# Side-chain replacements in a minibinder against MazG nucleotide pyrophosphohydrolase

Target, MazG nucleotide pyrophosphohydrolase from Cellulosilyticum: MGLVELYQSYSEINRDYMTFIEETVSIDFKNNQPEEILQLLTQAKKGFEELIAASNEIELREADETNFKDLKYLLVDALFLAIDLLDFYKAGEEGRFKMRVLNHLNKKRRAEMFNEANQMGCPIKQM

Starting minibinder: MIERLVKELEAADEEGAPEILSNFAEEYYEKRGIGSVNRDEVELFAEVFYDNIKDNSDEDLEYYVERFLKHVESLSRSQ

All structures were modelled and all binding effects predicted from them, rather than measured.

## Binder helices 3 and 4 around target V76 and F80

The first mutant combined P18L, N52Y, H71L and S74T, and was predicted to bind better than its parent, the starting design. In binder helix 3, N52 had hydrogen-bonded to target D77 and K107, whereas Y52 lay against target F80 and R100. In helix 4, H71 had touched target F80 and I83 and hydrogen-bonded to D84 and the F80 backbone; L71 instead met target V76 and F80. T74 retained the contact with target I83, and position 18, in helix 2, made no steady contact in either design. Nonpolar packing around target F80 plausibly helped, although no single replacement could be credited. This mutant became the parent.

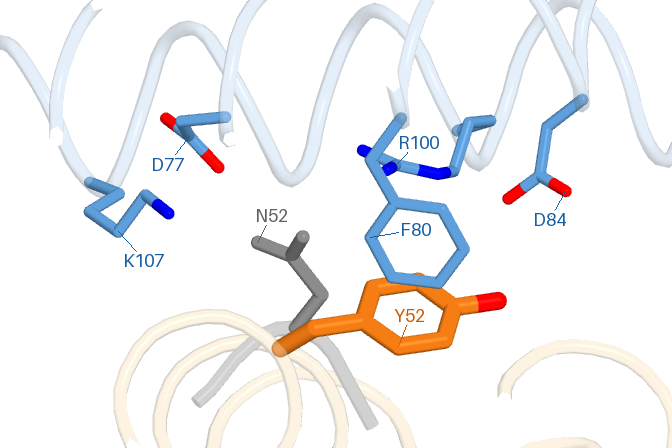
N52Y beside target D77, F80, R100 and K107, with the old side chain gray, the new one orange and target residues blue. Only one of the repeated predictions is pictured each time, with dashes for its possible hydrogen bonds; a bond that most other predictions lack is treated as absent in the text.

Compared with that parent, the L44V, D55S, E59L and L71D mutant had far weaker predicted binding. It could not be placed reliably on the target, so its contacts were unknown. In the parent, L44 rested on target K72 and Y73, while loop residues D55 and E59 formed salt bridges with target R110 and R96, respectively. Removing both acids and introducing a charge at the nonpolar site of binder L71 were both plausible costs.

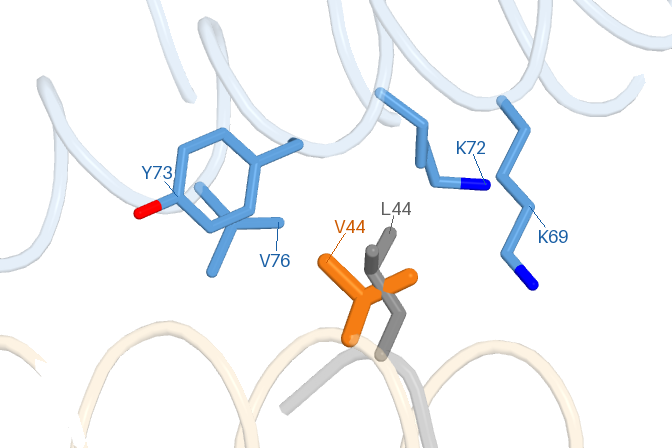
L44V near target K69, K72, Y73 and V76.

V48H greatly destabilized the modelled complex. Like the valine, this helix 3 histidine contacted target Y73, V76 and D77, and it added a hydrogen bond to the Y73 backbone. However, binder E41 lost its salt bridge with target K72, and binder F45 and F49 left target V76 and F80. The larger, polar ring probably kept the rest of the helix from seating.

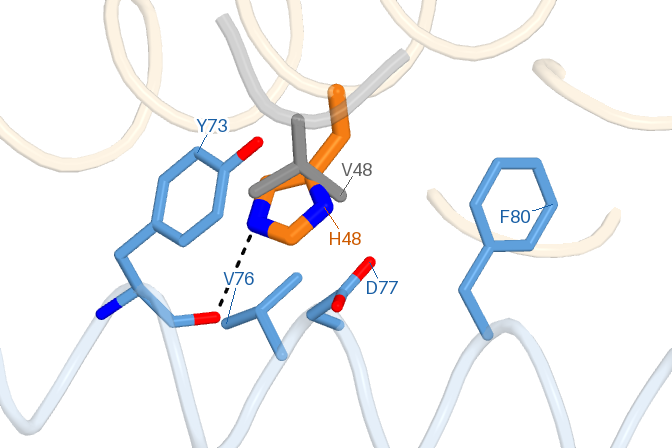
V48H with target Y73, V76, D77 and F80.

The binder bearing L75F was expected to hold the target less well than the parent. This helix 4 side chain moved from target L79 to I52, and binder R67 lost its packing against target D87. Since both residues are hydrophobic, the size or shape of the ring was the likelier problem.

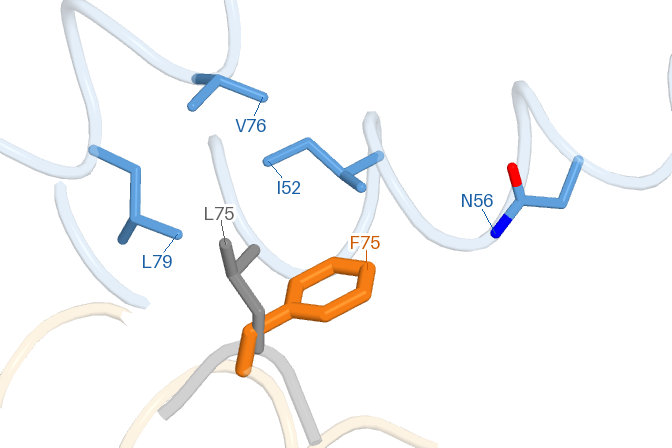
L75F among target I52, N56, V76 and L79.

According to the prediction, the D51A, Y63R, K70R and L71I mutant bound far worse than the parent. No dependable binding arrangement emerged. Alanine could not keep the hydrogen bond from binder D51 to target Y73, and R63 put a positive charge where tyrosine had rested on target F88 and R96. The other replacements reshaped binder K70, which had paired with target D87, and binder L71, which had met target V76 and F80. These effects could not be separated.

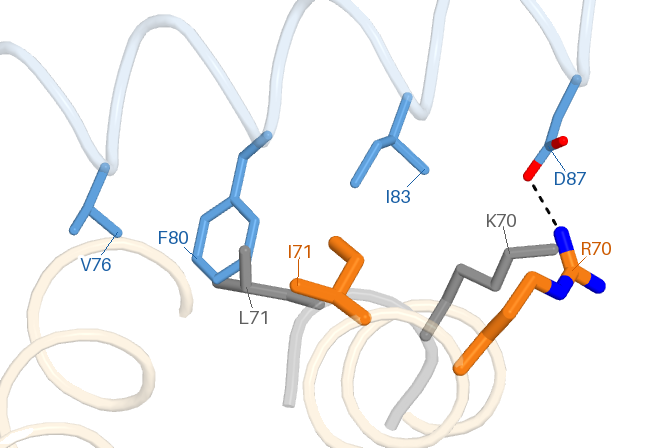
L71I and K70R with target V76, F80, I83 and D87.

## Charged and aromatic contacts along both helices

For R67Q alone, predicted binding was worse than in the parent. R67, in helix 4, had formed salt bridges with target D84 and D87. Glutamine stayed against target F80 and hydrogen-bonded to D84, but had no charge to offer the acidic pair. New contacts elsewhere, including binder T74 with target E49, apparently did not compensate.

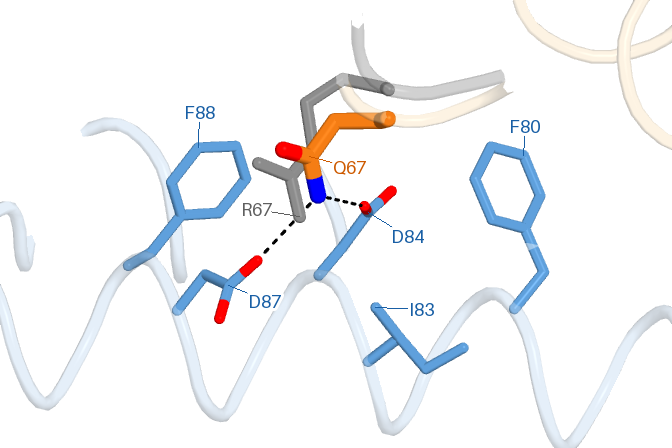
R67Q beside target F80, D84 and D87.

Set against the parent, the L44D, E47R, D51N and D58Y mutant was computed to bind far more weakly. Its position on the target was uncertain. D44 removed the leucine that had covered target K72 and Y73, and N51 altered a hydrogen-bond partner of that tyrosine. Binder E47 had only grazed target K69 and Y73, as binder D58 had target M99, so the lost leucine was a reasonable but unproven suspect.

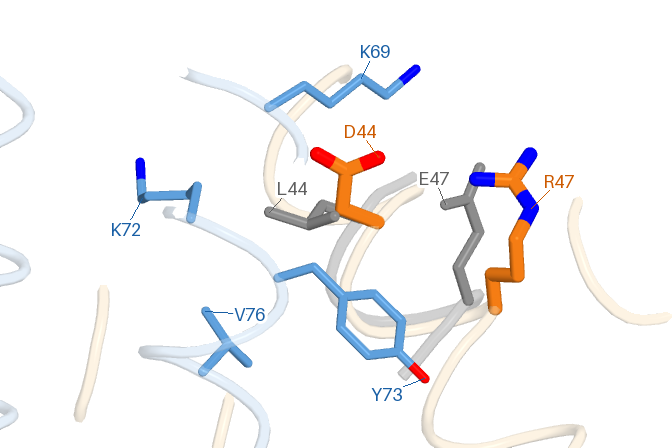
L44D and E47R, laid onto the parent's pose, with target K69, K72, Y73 and V76.

Together, V48S, Y52I, Y63D and L71Q were predicted to destabilize the complex severely. The new contacts could not be resolved. Serine and glutamine brought polar groups to positions that had faced target V76, isoleucine removed the ring beside target F80 and R100, and aspartate removed the ring beside target F88 and R96. A broad loss of nonpolar surface was the likely cause.

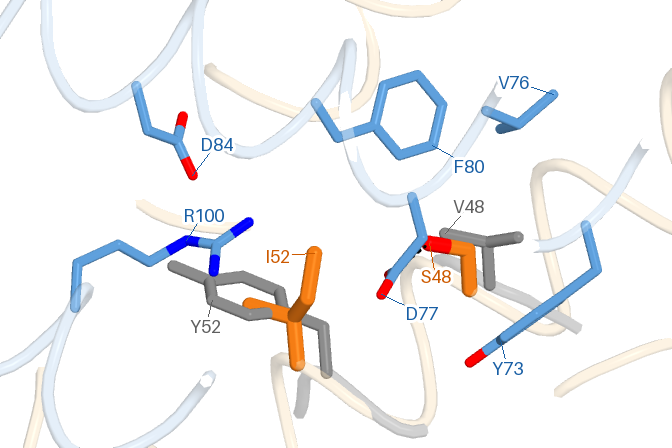
V48S and Y52I with target Y73, V76, F80 and R100.

The binder carrying Y63F was predicted to grip the target far better than the parent. Both rings, projecting from helix 4, lay against target F88 and R96, so the contacts did not explain the gain. The tyrosine hydroxyl may have been partly shielded from water without a compensating hydrogen bond. This mutant became the parent.

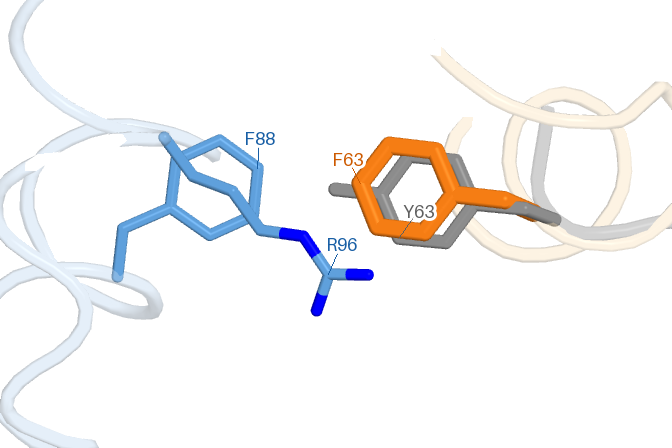
Y63F next to target F88 and R96.

In the prediction, the L44Q, E47M, E59D and R67D mutant bound far worse than the new parent. D67 placed a carboxylate close to target D84 and D87, turning salt bridges into probable repulsion. Q44 only brushed target K69 and Y73, where leucine had rested on K72 and Y73. M47 still met target Y73 and D59 still paired with target R96, which suggested that binder positions 67 and 44 carried most of the cost.

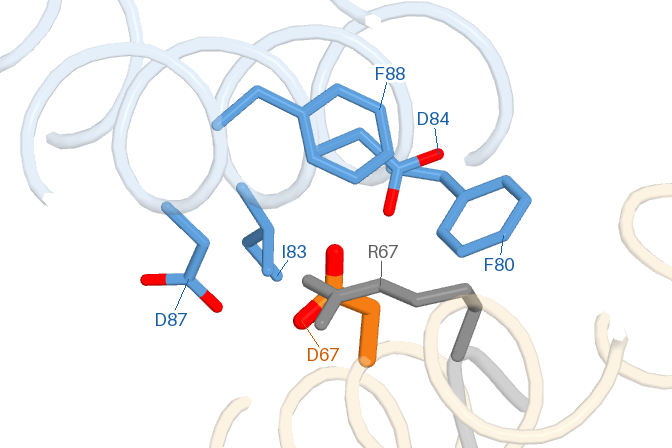
R67D with target I83, D84 and D87.

The combination of D58Q, R67Q, L75M and S78L also gave worse computed binding than the parent. Q58 lost a hydrogen bond to target N103, and Q67 reduced the salt bridges with target D84 and D87 to hydrogen bonds. M75 moved from target L79 to I52 and V76, while L78 settled against target E49 and I52. R67Q had been unfavorable alone and probably contributed again, leaving the value of the other replacements unclear.

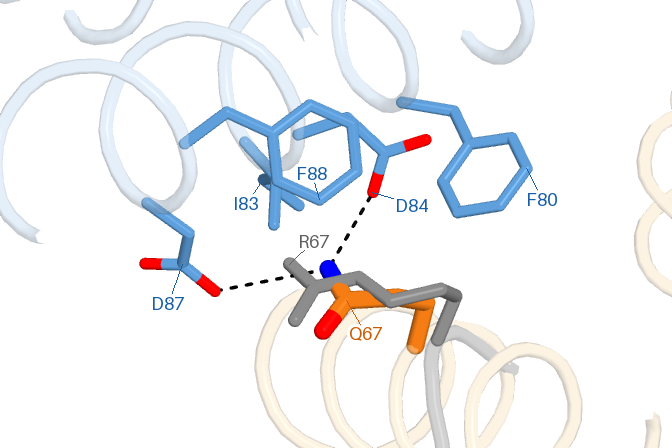
R67Q with target F80, D84, D87 and F88.

Relative to the parent, the L44D, Y52W, E59D and S78N mutant had far weaker predicted affinity. The binder shifted on the target. W52 kept target F80 but exchanged R100 for Y73 and D77, and binder D51 lost its hydrogen bond to target Y73. D44 paired with target K72 in place of binder E41, D59 no longer reached target R96, and N78 had no steady partner. The bulky indole may have displaced helix 3, but its effect was not isolated.

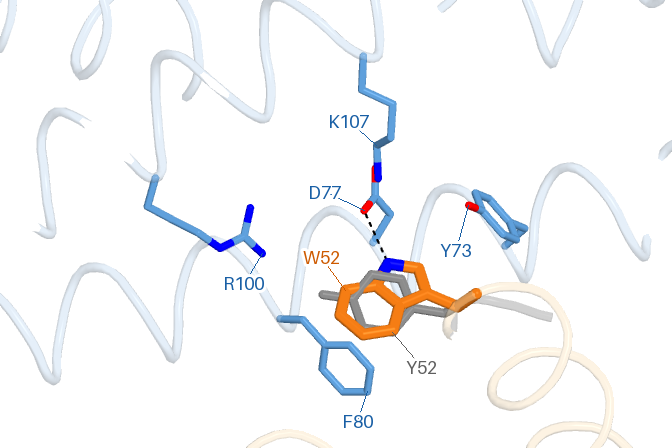
Y52W with target Y73, D77, F80 and R100, the old binder laid onto the new pose.

Introducing L44W, F49I, D58S and F63Y strongly destabilized the predicted complex. W44 retained target K72 but lost Y73, I49 remained on target F80, and S58 kept only a faint contact with target N103. Y63 touched target F88 but no longer R96. Reversing the favorable Y63F replacement probably explained part of the loss.

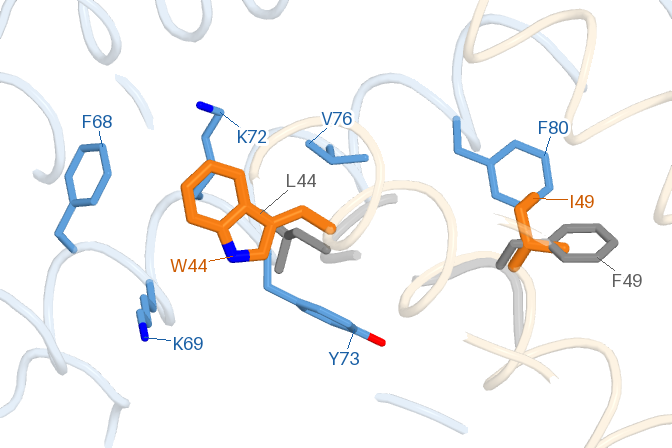
L44W and F49I with target K72, Y73, V76 and F80.

## The C-terminal half of binder helix 4

With S78L alone, the binder was expected to adhere better than the parent. Serine had scarcely reached target E49 and A53, whereas leucine lay against E49 and I52. Binder L75 also gained target V76, and binder L44 gained target K69. The larger side chain appeared to extend the hydrophobic face to the end of the helix, a benefit presumably masked in the earlier combination. This mutant became the parent.

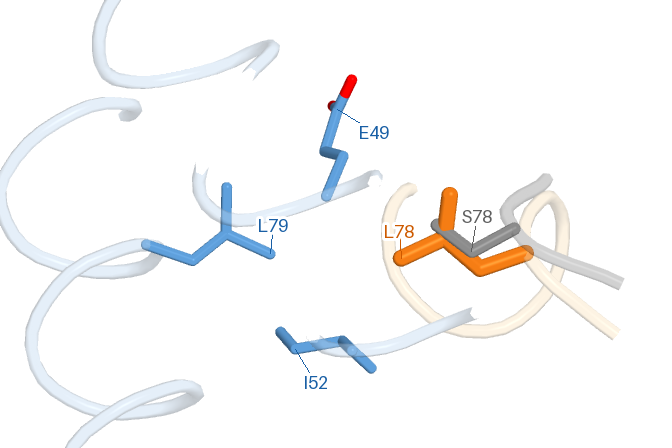
S78L beside target E49, I52 and L79.

By the prediction, the L71I mutant bound far worse than this parent. Isoleucine kept target F80 but traded V76 for L79, while binder L75 lost target L79. Hydrophobicity was evidently not enough: branching nearer the backbone probably fitted this site poorly.

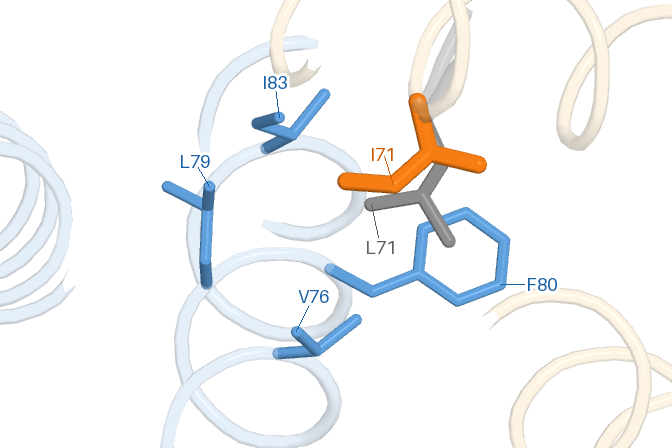
L71I among target V76, L79, F80 and I83.

## The rim of the interface

E47Q and the parent were about equivalent in predicted binding. The glutamate had leaned on target Y73, which glutamine only skimmed, and binder L44 lost target K69. Neither these contacts nor the negative charge seemed to contribute much.

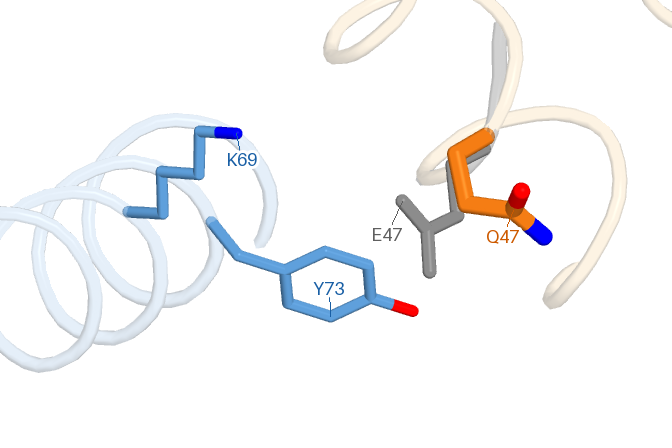
E47Q near target K69 and Y73.

The E47H mutant was likewise computed to bind about as tightly as the parent. Histidine made only a glancing contact with target Y73, and packing was lost between binder L44 and target K69 and between binder D55 and target R110. This edge of helix 3 appeared to tolerate different polar side chains.

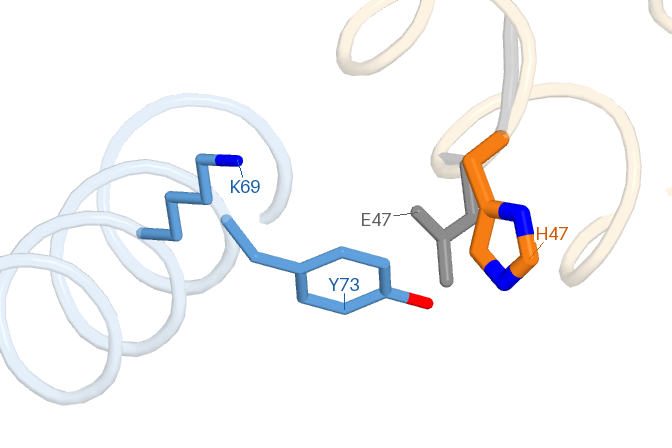
E47H near target K69 and Y73.

L78K destabilized the modelled complex. Lysine formed a salt bridge with target E49 but gave up I52, while binder L75 lost target V76 and binder L44 lost target K69. A peripheral ion pair was apparently worth less than the nonpolar packing it displaced.

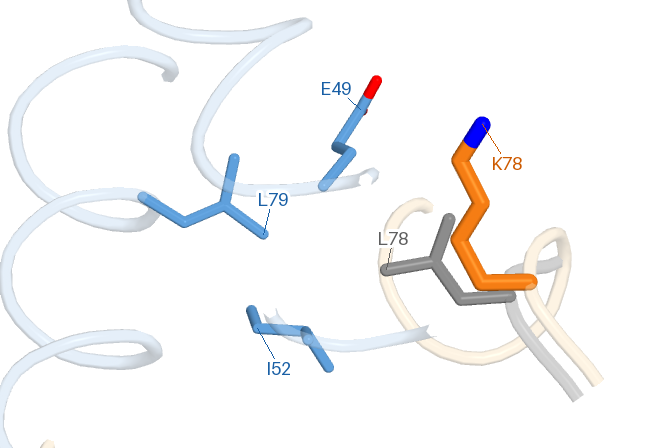
L78K beside target E49, I52 and L79.

The binder bearing D58Q was predicted to hold the target about as well as the parent. Either loop residue rested against target M99. Binder N56 gained a hydrogen bond to target N103, while binder L44 and D55 lost some packing. The charge at position 58 seemed dispensable, and the parent was retained.

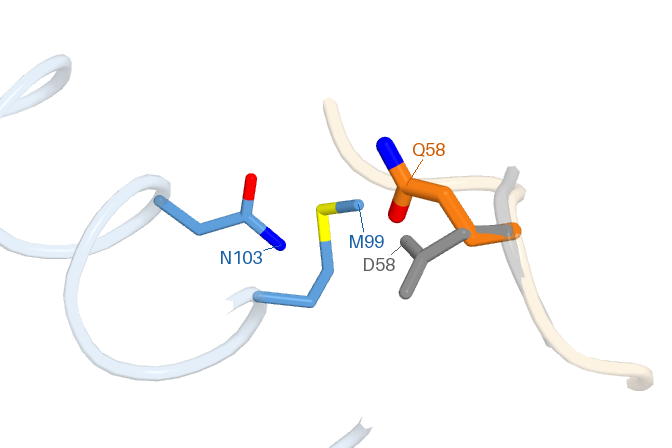
D58Q with target M99 and N103.

## The interface as a whole

The best design carried P18L, N52Y, Y63F, H71L, S74T and S78L. It was predicted to bind far better than the starting design, through a confidently modelled interface.

Final minibinder: MIERLVKELEAADEEGALEILSNFAEEYYEKRGIGSVNRDEVELFAEVFYDYIKDNSDEDLEFYVERFLKLVETLSRLQ

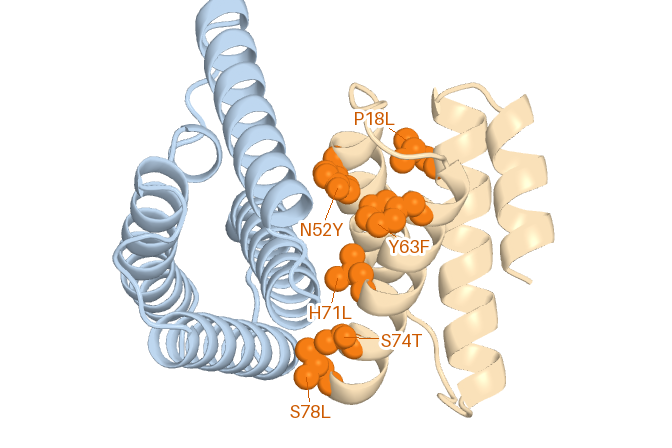
The final complex, with the target pale blue, the binder pale orange and side chains that differ from the start as orange spheres.

The predictions favored a closely fitted hydrophobic face over target Y73, V76, L79, F80 and I83, supplied by binder L44, F45, V48, F49, Y52, L71, T74 and L75. Single replacements supported a compact valine at binder position 48, leucines at 71 and 75, phenylalanine at 63 against target F88 and R96, and leucine at 78 against target E49 and I52. Evidence for binder L44 and Y52 came only from combined mutants.

Around this face, the predictions favored arginine at binder position 67, opposite target D84 and D87. Binder E41, D55, E59 and K70 provided further salt bridges that were not tested singly, while positions 47 and 58 accepted other polar residues. The replacements to avoid were histidine at binder position 48, tyrosine at 63, a neutral or acidic residue at 67, isoleucine at 71, phenylalanine at 75 and lysine at 78, even where they offered a new hydrogen bond or salt bridge.